User: The target is the LOB domain of Arabidopsis thaliana LOB domain-containing protein 10.

Target sequence: TPCAACKLLRRKCTQECVFAPYFPPTNPQKFIFVHRVFGASNVTKILNDLPPDQREDTVNSLFYEAEARIRDPIYGCVGLISFLQQYLKKIQQDLLTAKEEL

Starting antibody Fv: VH: QVQLVESGGGVVRPGRSLRLSCAASGFTLSDYQDNWVRQAPGKGLEWVAYIDFDTETAYYRDSVKGRFTISRDDSKNTLYLQMNSLRTEDTAVYYCARGDLDDDDDGGDDDDSTVWGLGTTVTVSS VL: DIVMTQSPLSLSVTPGEPASISCRSSQSSLKEDEFSVNDWYLQKPGHSPQLLIYLHDFRASGVPDRFSGSGSGTEYTLKISRVEAEDVGVYYCMQKDDDRDTFGQGTKLEIK

A model of the two together, with the target as the first chain:
């Protein structure tokens, strides 16, 4: 039986499908939410960059974030805000480092 | 390239049979969900049948159940629609279609369009 | 039987103006493992249909970004931000289900 991603895309699900272990056909909403918020291409890139033993936790995190955004668009960005805050910290640190080298 | 070509249409009297063929080139039919869609003159699109790529289960619109049979010959890469007990309301252009979606991993540079044939005309009249 | 109802059934648009077509399904899936997916097709005069939007809101390859889809459940909308002469034709929504596909009645778009 094809995974939810391949079922929704109406295509054959191969043994190499990166989605198959994490998107069961019994819960199509999981793929629909993740696809809507992040896109299949982005999820594929994320998962391929991870060791297999980290992929399930990552998919569940992406699903939690996607579900939150769809059900509450105003407050569902908390994860994005946290990411941007960490990224801002990194840019501030990089700027400080560049000033010291001058 | 990727192509679907329908054939087998014609003019027949009510109660007769026709068999439509849809030859695919550039891709393997059994990897996709294959469809027949029809359009009566001056009317909108109407789905007729599809066959599932995984289970090979056939599904039909209610008005053609028991009269039409969709099938596939993988050795010829050809989809068929056997139409029995034809009625005047079956008069239409019949399209075969690969209504599939793409498995794109690269963003916007995929071939993610559907494939439709040009259609074959079936006319059922006295 | 599932019925897909499009509104409007016909519209006439001045070039450069926006257009919006809605589509309502009479049924949504109630089972956890059943779901409905909305696509949009354009049939230009004298041509076979072509896919515009799939999985509710993704543009098919080669479709200009002035086309966008939205919606969920049983209600979906196709928007054209700026209508051009080449957009003339009949637009169909289609609901894909596990055991059937269902087209709407079509919406004819014309240029004023």
């Amino acid at each position: 039986t094809p995974c939810a991603a391949c079922k929704l895309l109406r295509r054959k699900c191969t043994q190499e499908c990166v989605f198959a272990p994490y998107f069961p056909p019994t819960n199509p909403q999981k793929f629909i939410f993740v696809h809507r918020v992040f896109g299949a291409s982005n999820v594929t890139k994320i998962l391929n960059d991870l060791p297999p033993d980290q992929r399930e936790d990552t998919v569940n995190s992406l699903f939690y974030e996607a579900e939150a955004r769809i059900r509450d668009p105003i407050y569902g960005c908390v994860g994005l805000i946290s990411f941007l805050q960490q990224y801002l910290k990194k840019i501030q640190q990089d700027l400080l480092t560049a000033k010291e080298e001058l | 390239q990727v192509q679907l070509v329908e054939s087998g249409g014609g003019v027949v009297r009510p109660g007769r049979s026709l068999r439509l063929s849809c030859a695919a080139s550039g891709f393997t039919l059994s990897d996709y969900q294959d469809n027949w869609v029809r359009q009566a003159p001056g009317k909108g699109l109407e789905w007729v049948a599809y066959i599932d790529f995984d289970t090979e289960t056939a599904y039909y619109r209610d008005s053609v159940k028991g009269r039409f049979t969709i099938s596939r010959d993988d050795s010829k890469n050809t989809l068929y629609l056997q139409m029995n007990s034809l009625r005047t309301e079956d008069t239409a252009v019949y399209y075969c279609a690969r209504g599939d979606l793409d498995d794109d991993d690269d963003g916007g540079d995929d071939d993610d369009s559907t494939v439709w044939g040009l259609g074959t005309t079936v006319t059922v009249s006295s | 039987d599932i019925v897909m109802t499009q509104s409007p059934l016909s519209l006439s648009v001045t070039p450069g103006e926006p257009a919006s077509i809605s589509c309502r399904s009479s049924q949504s899936s109630l089972k956890e493992d059943e779901f409905s997916v909305n696509d949009w097709y354009l049939q230009k005069p004298g041509h076979s249909p072509q896919l515009l939007i799939y999985l509710h809101d993704f543009r098919a390859s080669g479709v200009p970004d002035r086309f966008s889809g939205s919606g969920s459940g049983t209600e979906y909308t196709l928007k054209i931000s700026r209508v051009e002469a080449e957009d003339v034709g009949v637009y169909y929504c289609m609901q894909k289900d596990d055991d059937r596909d269902t087209f709407g009645q079509g919406t004819k778009l014309e240029i004023k």

Model: All structures and binding effects discussed here are predicted, not measured.

User: Numbering each chain sequentially and leaving target residues unprefixed, what does H:p.Leu101His + L:p.Glu32Pro do?

Model: H:Leu101 in CDR-H3 rests against Leu9, while L:Glu32 in CDR-L1 grazes Thr26. The candidate ranks about the same, so the start remains the running best. The pose shifts, histidine only brushes Leu8 and Leu9, and proline makes no lasting contact. H:Asp100 now meets Leu9, perhaps compensating.

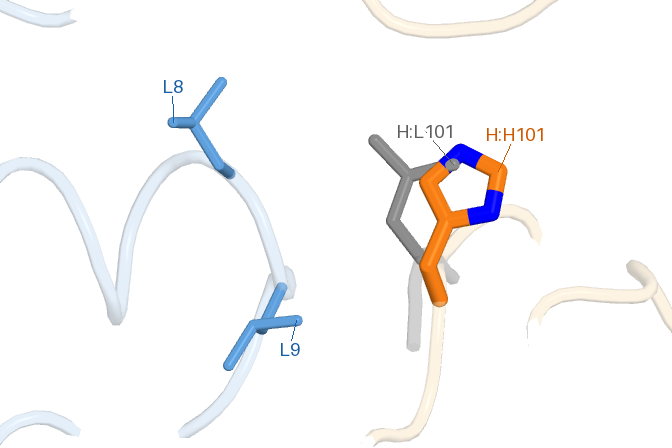
H:p.Leu101His near Leu8 and Leu9, with the old binder overlaid on the new pose, the old side chain gray, the new orange and the target blue. Dashes in these pictures mark polar contacts in a single prediction; the text goes by what most predictions agree on, which may be fewer bonds.

User: What about H:p.Gly99Leu + H:p.Asp100Glu + L:p.Lys96Asp + L:p.Asp101Phe?

Model: In CDR-H3, H:Gly99 has no stable contact and H:Asp100 skims Leu9 and Arg10. In CDR-L3, L:Lys96 lies against the like-charged Arg10, which salt-bridges L:Asp101. This candidate ranks better and becomes the running best. In a shifted pose, Arg10 salt-bridges L:Asp96 and L:Asp39, packs against L:Phe101 and H:Leu99, and hydrogen-bonds the latter's backbone. H:Glu100 meets Arg11. Replacing repulsion with attraction plausibly helps, though no mutation is isolated.

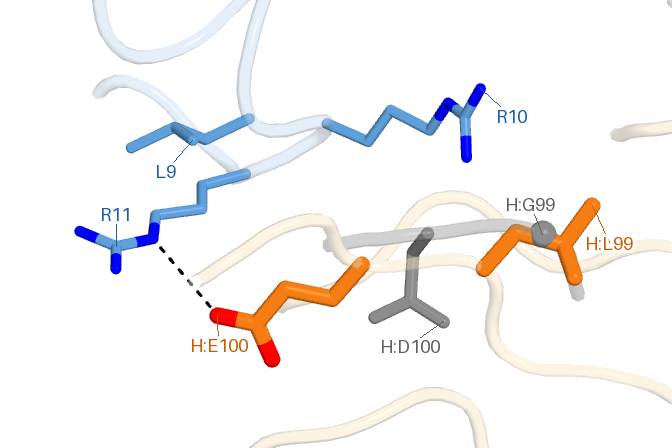
H:p.Asp100Glu + H:p.Gly99Leu beside Leu9, Arg10 and Arg11.

User: How does H:p.Leu99Tyr + H:p.Leu101His fare?

Model: Both leucines touch Arg10, and H:Leu101 also contacts Leu9 and pairs with its backbone. The candidate probably ranks worse and is set aside. Histidine keeps that pairing and bonds to Leu8's backbone. Tyrosine still touches Arg10 but loses the backbone bond, and the L:Asp39 salt bridge disappears. The larger ring may disturb Arg10's surroundings.

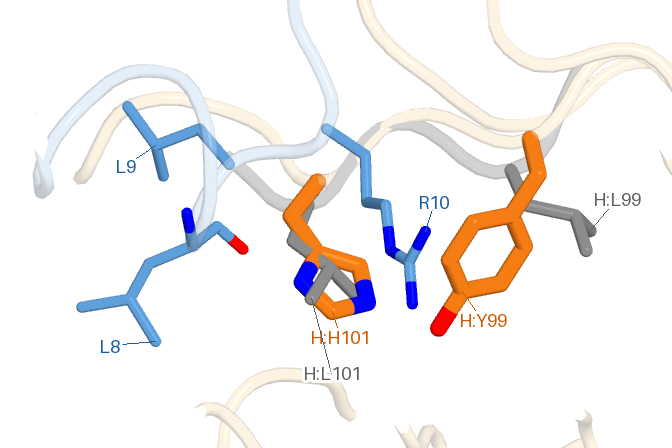
H:p.Leu101His + H:p.Leu99Tyr with Leu8, Leu9 and Arg10.

User: And H:p.Leu99Phe + H:p.Leu101Tyr + L:p.Asp57Thr?

Model: The same leucines cover Leu9 and Arg10, while L:Asp57 in CDR-L2 salt-bridges Arg36. Predicted affinity decreases, so all three stay. The pose moves, both rings contact Arg10, and threonine loses Arg36. The backbone bonds survive and packing spreads, so the contacts do not clearly explain the decline.

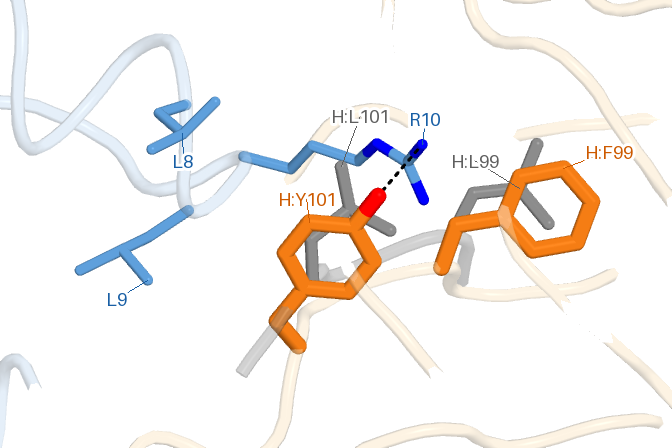
H:p.Leu101Tyr + H:p.Leu99Phe near Leu8, Leu9 and Arg10.

User: What happens with H:p.Asp31Trp + H:p.Phe53Gln + L:p.Asp98Tyr?

Model: H:Asp31 in CDR-H1 grazes Lys12, H:Phe53 in CDR-H2 lies against Arg11 and Lys12, and L:Asp98 in CDR-L3 skims Lys7. The ranking is essentially unchanged, and the running best stands. Tryptophan reaches Thr14, glutamine bonds to the backbone of Arg10 and Arg11, and tyrosine meets Lys7. Lost backbone bonds at H:Leu99 and H:Leu101 may cancel these gains.

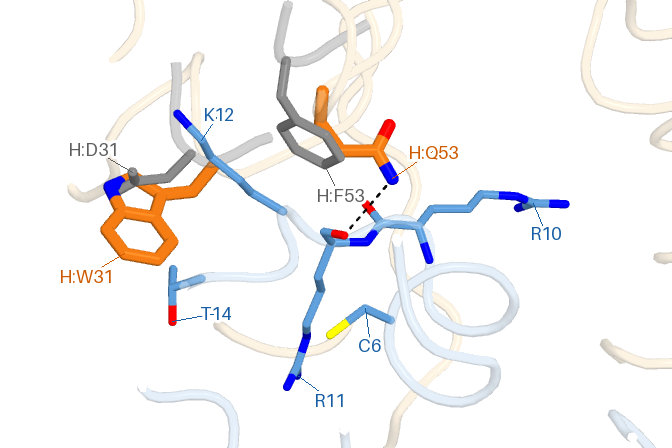
H:p.Phe53Gln + H:p.Asp31Trp with Cys6, Arg10, Arg11, Lys12 and Thr14.

User: How about H:p.Asp103Gln + L:p.Phe35Lys + L:p.Asp57Gln?

Model: H:Asp103 in CDR-H3 has no stable partner, L:Phe35 in CDR-L1 covers Leu8, Pro28 and Ile32, and L:Asp57 pairs with Arg36. The candidate ranks far worse and is dropped. No reliable pose emerges, so new contacts are unknown. Removing acids while placing lysine on a hydrophobic patch may suit this basic site poorly.

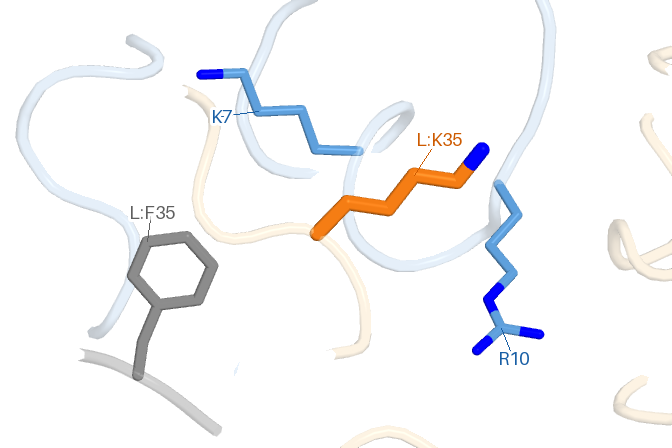
L:p.Phe35Lys with Lys7 and Arg10, the old binder overlaid on the new pose.

User: What does L:p.Phe58Ser + L:p.Asp98Gly do?

Model: L:Phe58 in CDR-L2 leans on His35 and Arg36, while L:Asp98 hardly reaches Lys7. This pair outperforms the running best in silico and is carried forward. Serine only brushes His35, but L:Tyr54 and L:Leu55 now pack there, and glycine's backbone hydrogen-bonds Lys7. Smaller residues may let both loops settle closer, though their contributions cannot be separated.

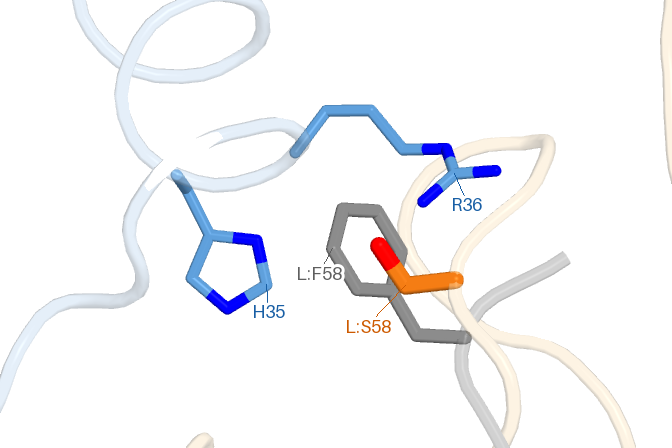
L:p.Phe58Ser beside His35 and Arg36.

User: And H:p.Leu101His + L:p.Asp57Thr + L:p.Ser58Thr + L:p.Gly98Asn?

Model: H:Leu101 covers Leu9 and Arg10, L:Asp57 salt-bridges Arg36, L:Ser58 grazes His35, and L:Gly98 bonds to Lys7. Predicted affinity holds about level, and nothing is kept. Histidine adds hydrogen bonds to Leu8 and Arg10, L:Thr58 meets His35, and asparagine bonds to Lys7, while the Arg36 bridge goes. These look like roughly even trades.

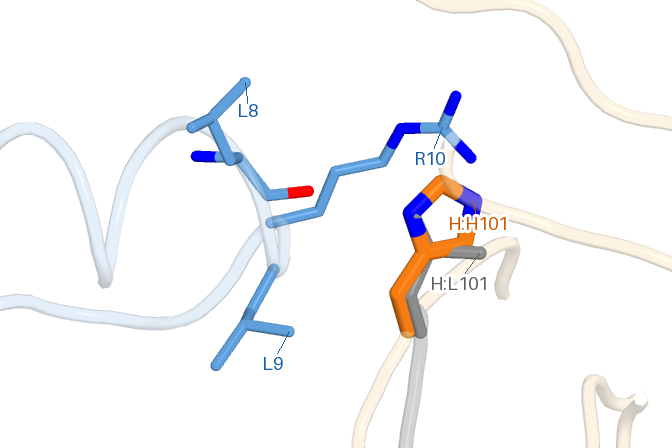
H:p.Leu101His near Leu8, Leu9 and Arg10.

User: What comes of H:p.Asp103Met + L:p.Met94Trp + L:p.Asp96Gln?

Model: H:Asp103 now touches His35 and bonds to Ala40's backbone. In CDR-L3, L:Met94 skims Arg10 and L:Asp96 salt-bridges it. Predicted affinity decreases sharply, leaving the running best in place. Methionine meets Leu9 and His35, and tryptophan meets Arg10. However, glutamine barely reaches that arginine, which also loses its H:Leu99 bond and L:Phe101 packing. Disruption around Arg10 is a likely cause.

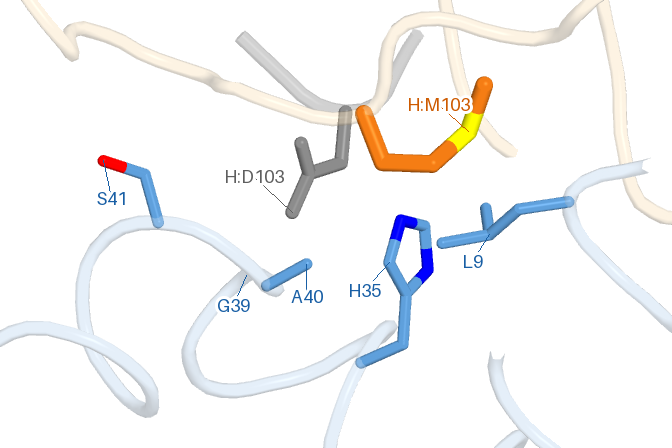
H:p.Asp103Met with Leu9, His35, Gly39, Ala40 and Ser41.

User: How does L:p.His56Trp + L:p.Asp96Glu + L:p.Phe101Trp compare?

Model: L:His56 in CDR-L2 grazes Ile32, while L:Asp96 and L:Phe101 hold Arg10. The candidate underperforms severely in silico and is discarded. Its placement is too uncertain for contacts to be read. Glutamate preserves the charge, so crowding by three larger side chains is one possible explanation.

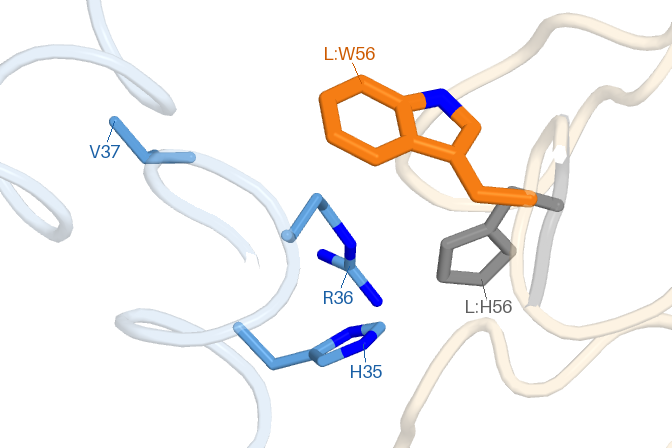
L:p.His56Trp with His35, Arg36 and Val37, the old binder overlaid on the new pose.

User: What about H:p.Tyr50Trp + L:p.Tyr54Gln + L:p.Gly98Glu + L:p.Phe101Asp?

Model: H:Tyr50 in CDR-H2 skims Lys7, framework residue L:Tyr54 touches and hydrogen-bonds His35, L:Gly98 bonds to Lys7, and L:Phe101 flanks Arg10. This one ranks far worse and is not kept. Without a dependable pose the cause is unclear, but added acids apparently cannot offset the other changes, including the loss of two contacting rings.

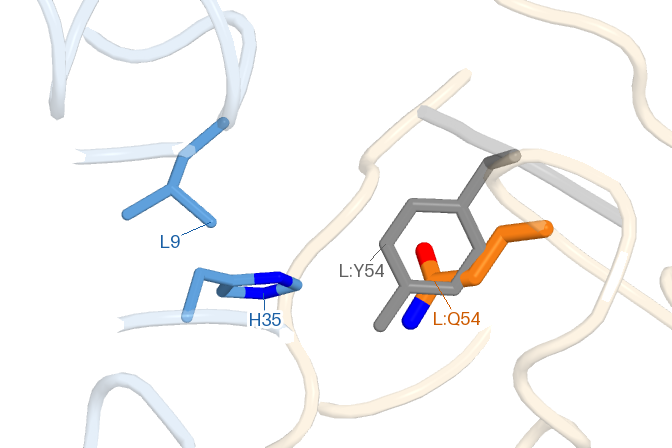
L:p.Tyr54Gln beside Leu9 and His35.

User: And H:p.Leu99Glu + H:p.Asp104Asn + L:p.Phe35Ile + L:p.Gly98Glu?

Model: The backbones of H:Leu99 and L:Gly98 bond to Arg10 and Lys7, respectively. H:Asp104 in CDR-H3 grazes Ser41, and L:Phe35 covers Lys7 and Leu8. The running best stays, as this candidate ranks worse. The glutamates salt-bridge Arg10 and Lys7, asparagine bonds to His35's backbone, and isoleucine meets Gln29 and Ile32. The new bridges may not repay the lost backbone bonds and Arg10's lost packing against L:Asp96 and L:Phe101.

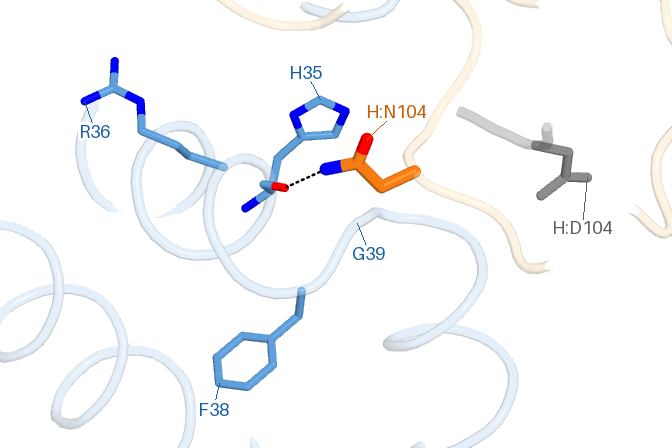
H:p.Asp104Asn with His35, Arg36, Phe38 and Gly39, the old binder overlaid on the new pose.

User: What does H:p.Phe53Glu + L:p.Tyr54Leu change?

Model: H:Phe53 rests on Arg11 and Lys12, and L:Tyr54 touches and hydrogen-bonds His35. The candidate roughly ties in silico and is not adopted. Glutamate keeps both contacts and adds Arg10, while leucine touches His35 without the bond. Neither ring seems essential when packing persists.

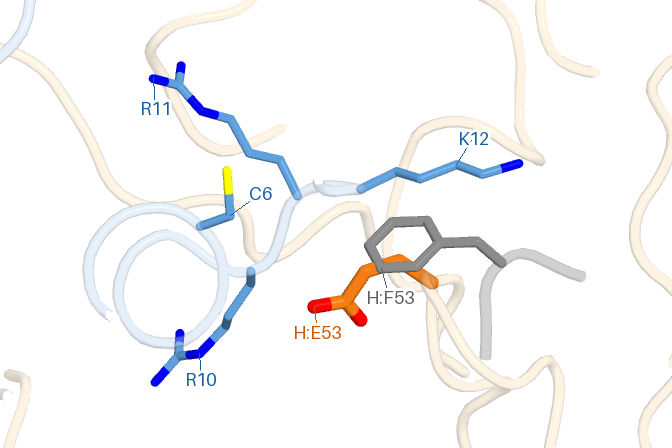
H:p.Phe53Glu near Cys6, Arg10, Arg11 and Lys12.

User: How does L:p.Phe35Trp + L:p.Met94Asp + L:p.Asp96Trp fare?

Model: L:Phe35 lies against Lys7 and Leu8, L:Met94 brushes Arg10, and L:Asp96 salt-bridges it. Predicted affinity decreases, and the mutations are dropped. L:Trp35 spreads onto Ala4, Pro25 and Pro28, and L:Trp96 contacts Lys7 and Arg10, but L:Asp94 finds no target partner. Broader packing probably cannot replace a well-placed acid.

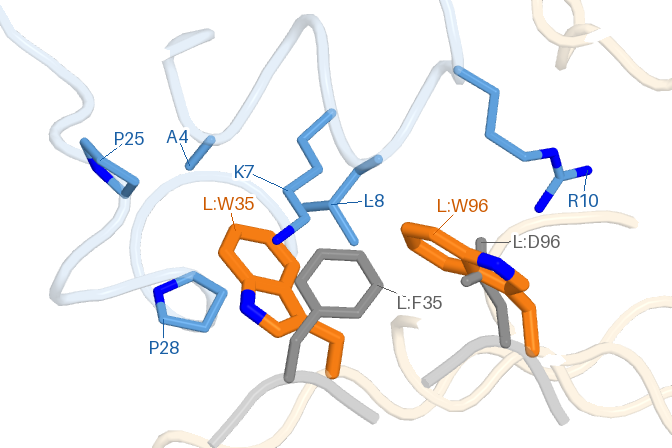
L:p.Phe35Trp + L:p.Asp96Trp with Ala4, Lys7, Leu8, Arg10, Pro25 and Pro28.

User: What about L:p.Asp33Asn + L:p.Phe35Val + L:p.Asp57Thr?

Model: L:Asp33 in CDR-L1 grazes Thr26, L:Phe35 covers Lys7 and Leu8, and L:Asp57 salt-bridges Arg36. Predicted affinity increases, making this the running best. Asparagine settles against Thr26, valine meets Pro28 and Gln29, and threonine touches Arg36 without a bridge. CDR-L1 may fit this patch better. L:Thr57 also appears in worse and unchanged candidates, so its own effect is unresolved.

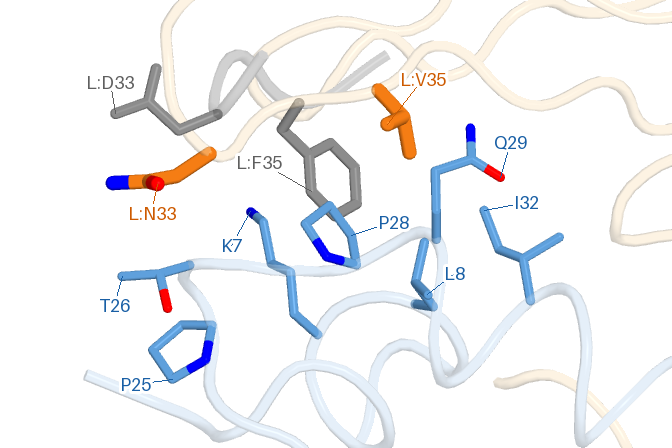
L:p.Phe35Val + L:p.Asp33Asn with Lys7, Leu8, Pro25, Thr26, Pro28, Gln29 and Ile32.

User: Which design is best overall?

Model: That last candidate, which ranks far better than the start, with moderate confidence in its predicted interface: VH: QVQLVESGGGVVRPGRSLRLSCAASGFTLSDYQDNWVRQAPGKGLEWVAYIDFDTETAYYRDSVKGRFTISRDDSKNTLYLQMNSLRTEDTAVYYCARLELDDDDDGGDDDDSTVWGLGTTVTVSS VL: DIVMTQSPLSLSVTPGEPASISCRSSQSSLKENEVSVNDWYLQKPGHSPQLLIYLHTSRASGVPDRFSGSGSGTEYTLKISRVEAEDVGVYYCMQDDGDRFTFGQGTKLEIK

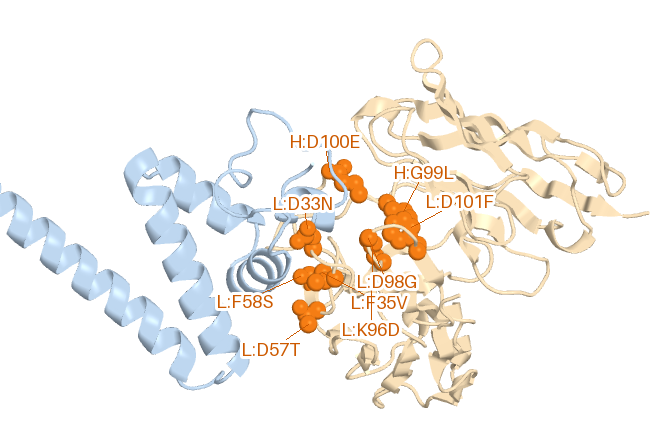
The whole complex, target pale blue and binder pale orange, with side chains that differ from the start as orange spheres.

User: What does this target want from a binder?

Model: The predictions favor surrounding Arg10 with short acids, L:Asp96 and L:Asp39, and the ring of L:Phe101. They favor aliphatic H:Leu99 and H:Leu101, whose backbones bond along the Leu9 to Arg11 stretch, and acidic H:Glu100 beside Arg11.

Around that core, they favor small or modest side chains: L:Gly98 at Lys7, L:Asn33 and L:Val35 at Thr26, Pro28 and Gln29, L:Thr57 at Arg36, and L:Ser58 near His35, where L:Tyr54 and L:Leu55 supply packing. H:Phe53 appears replaceable.

They disfavor replacing L:Asp96 or L:Phe101, putting aromatics or glutamate at H:99, and putting lysine at L:35. Extra bulk or salt bridges do not reliably help. Because every mutation comes with others, these preferences describe combinations rather than single substitutions.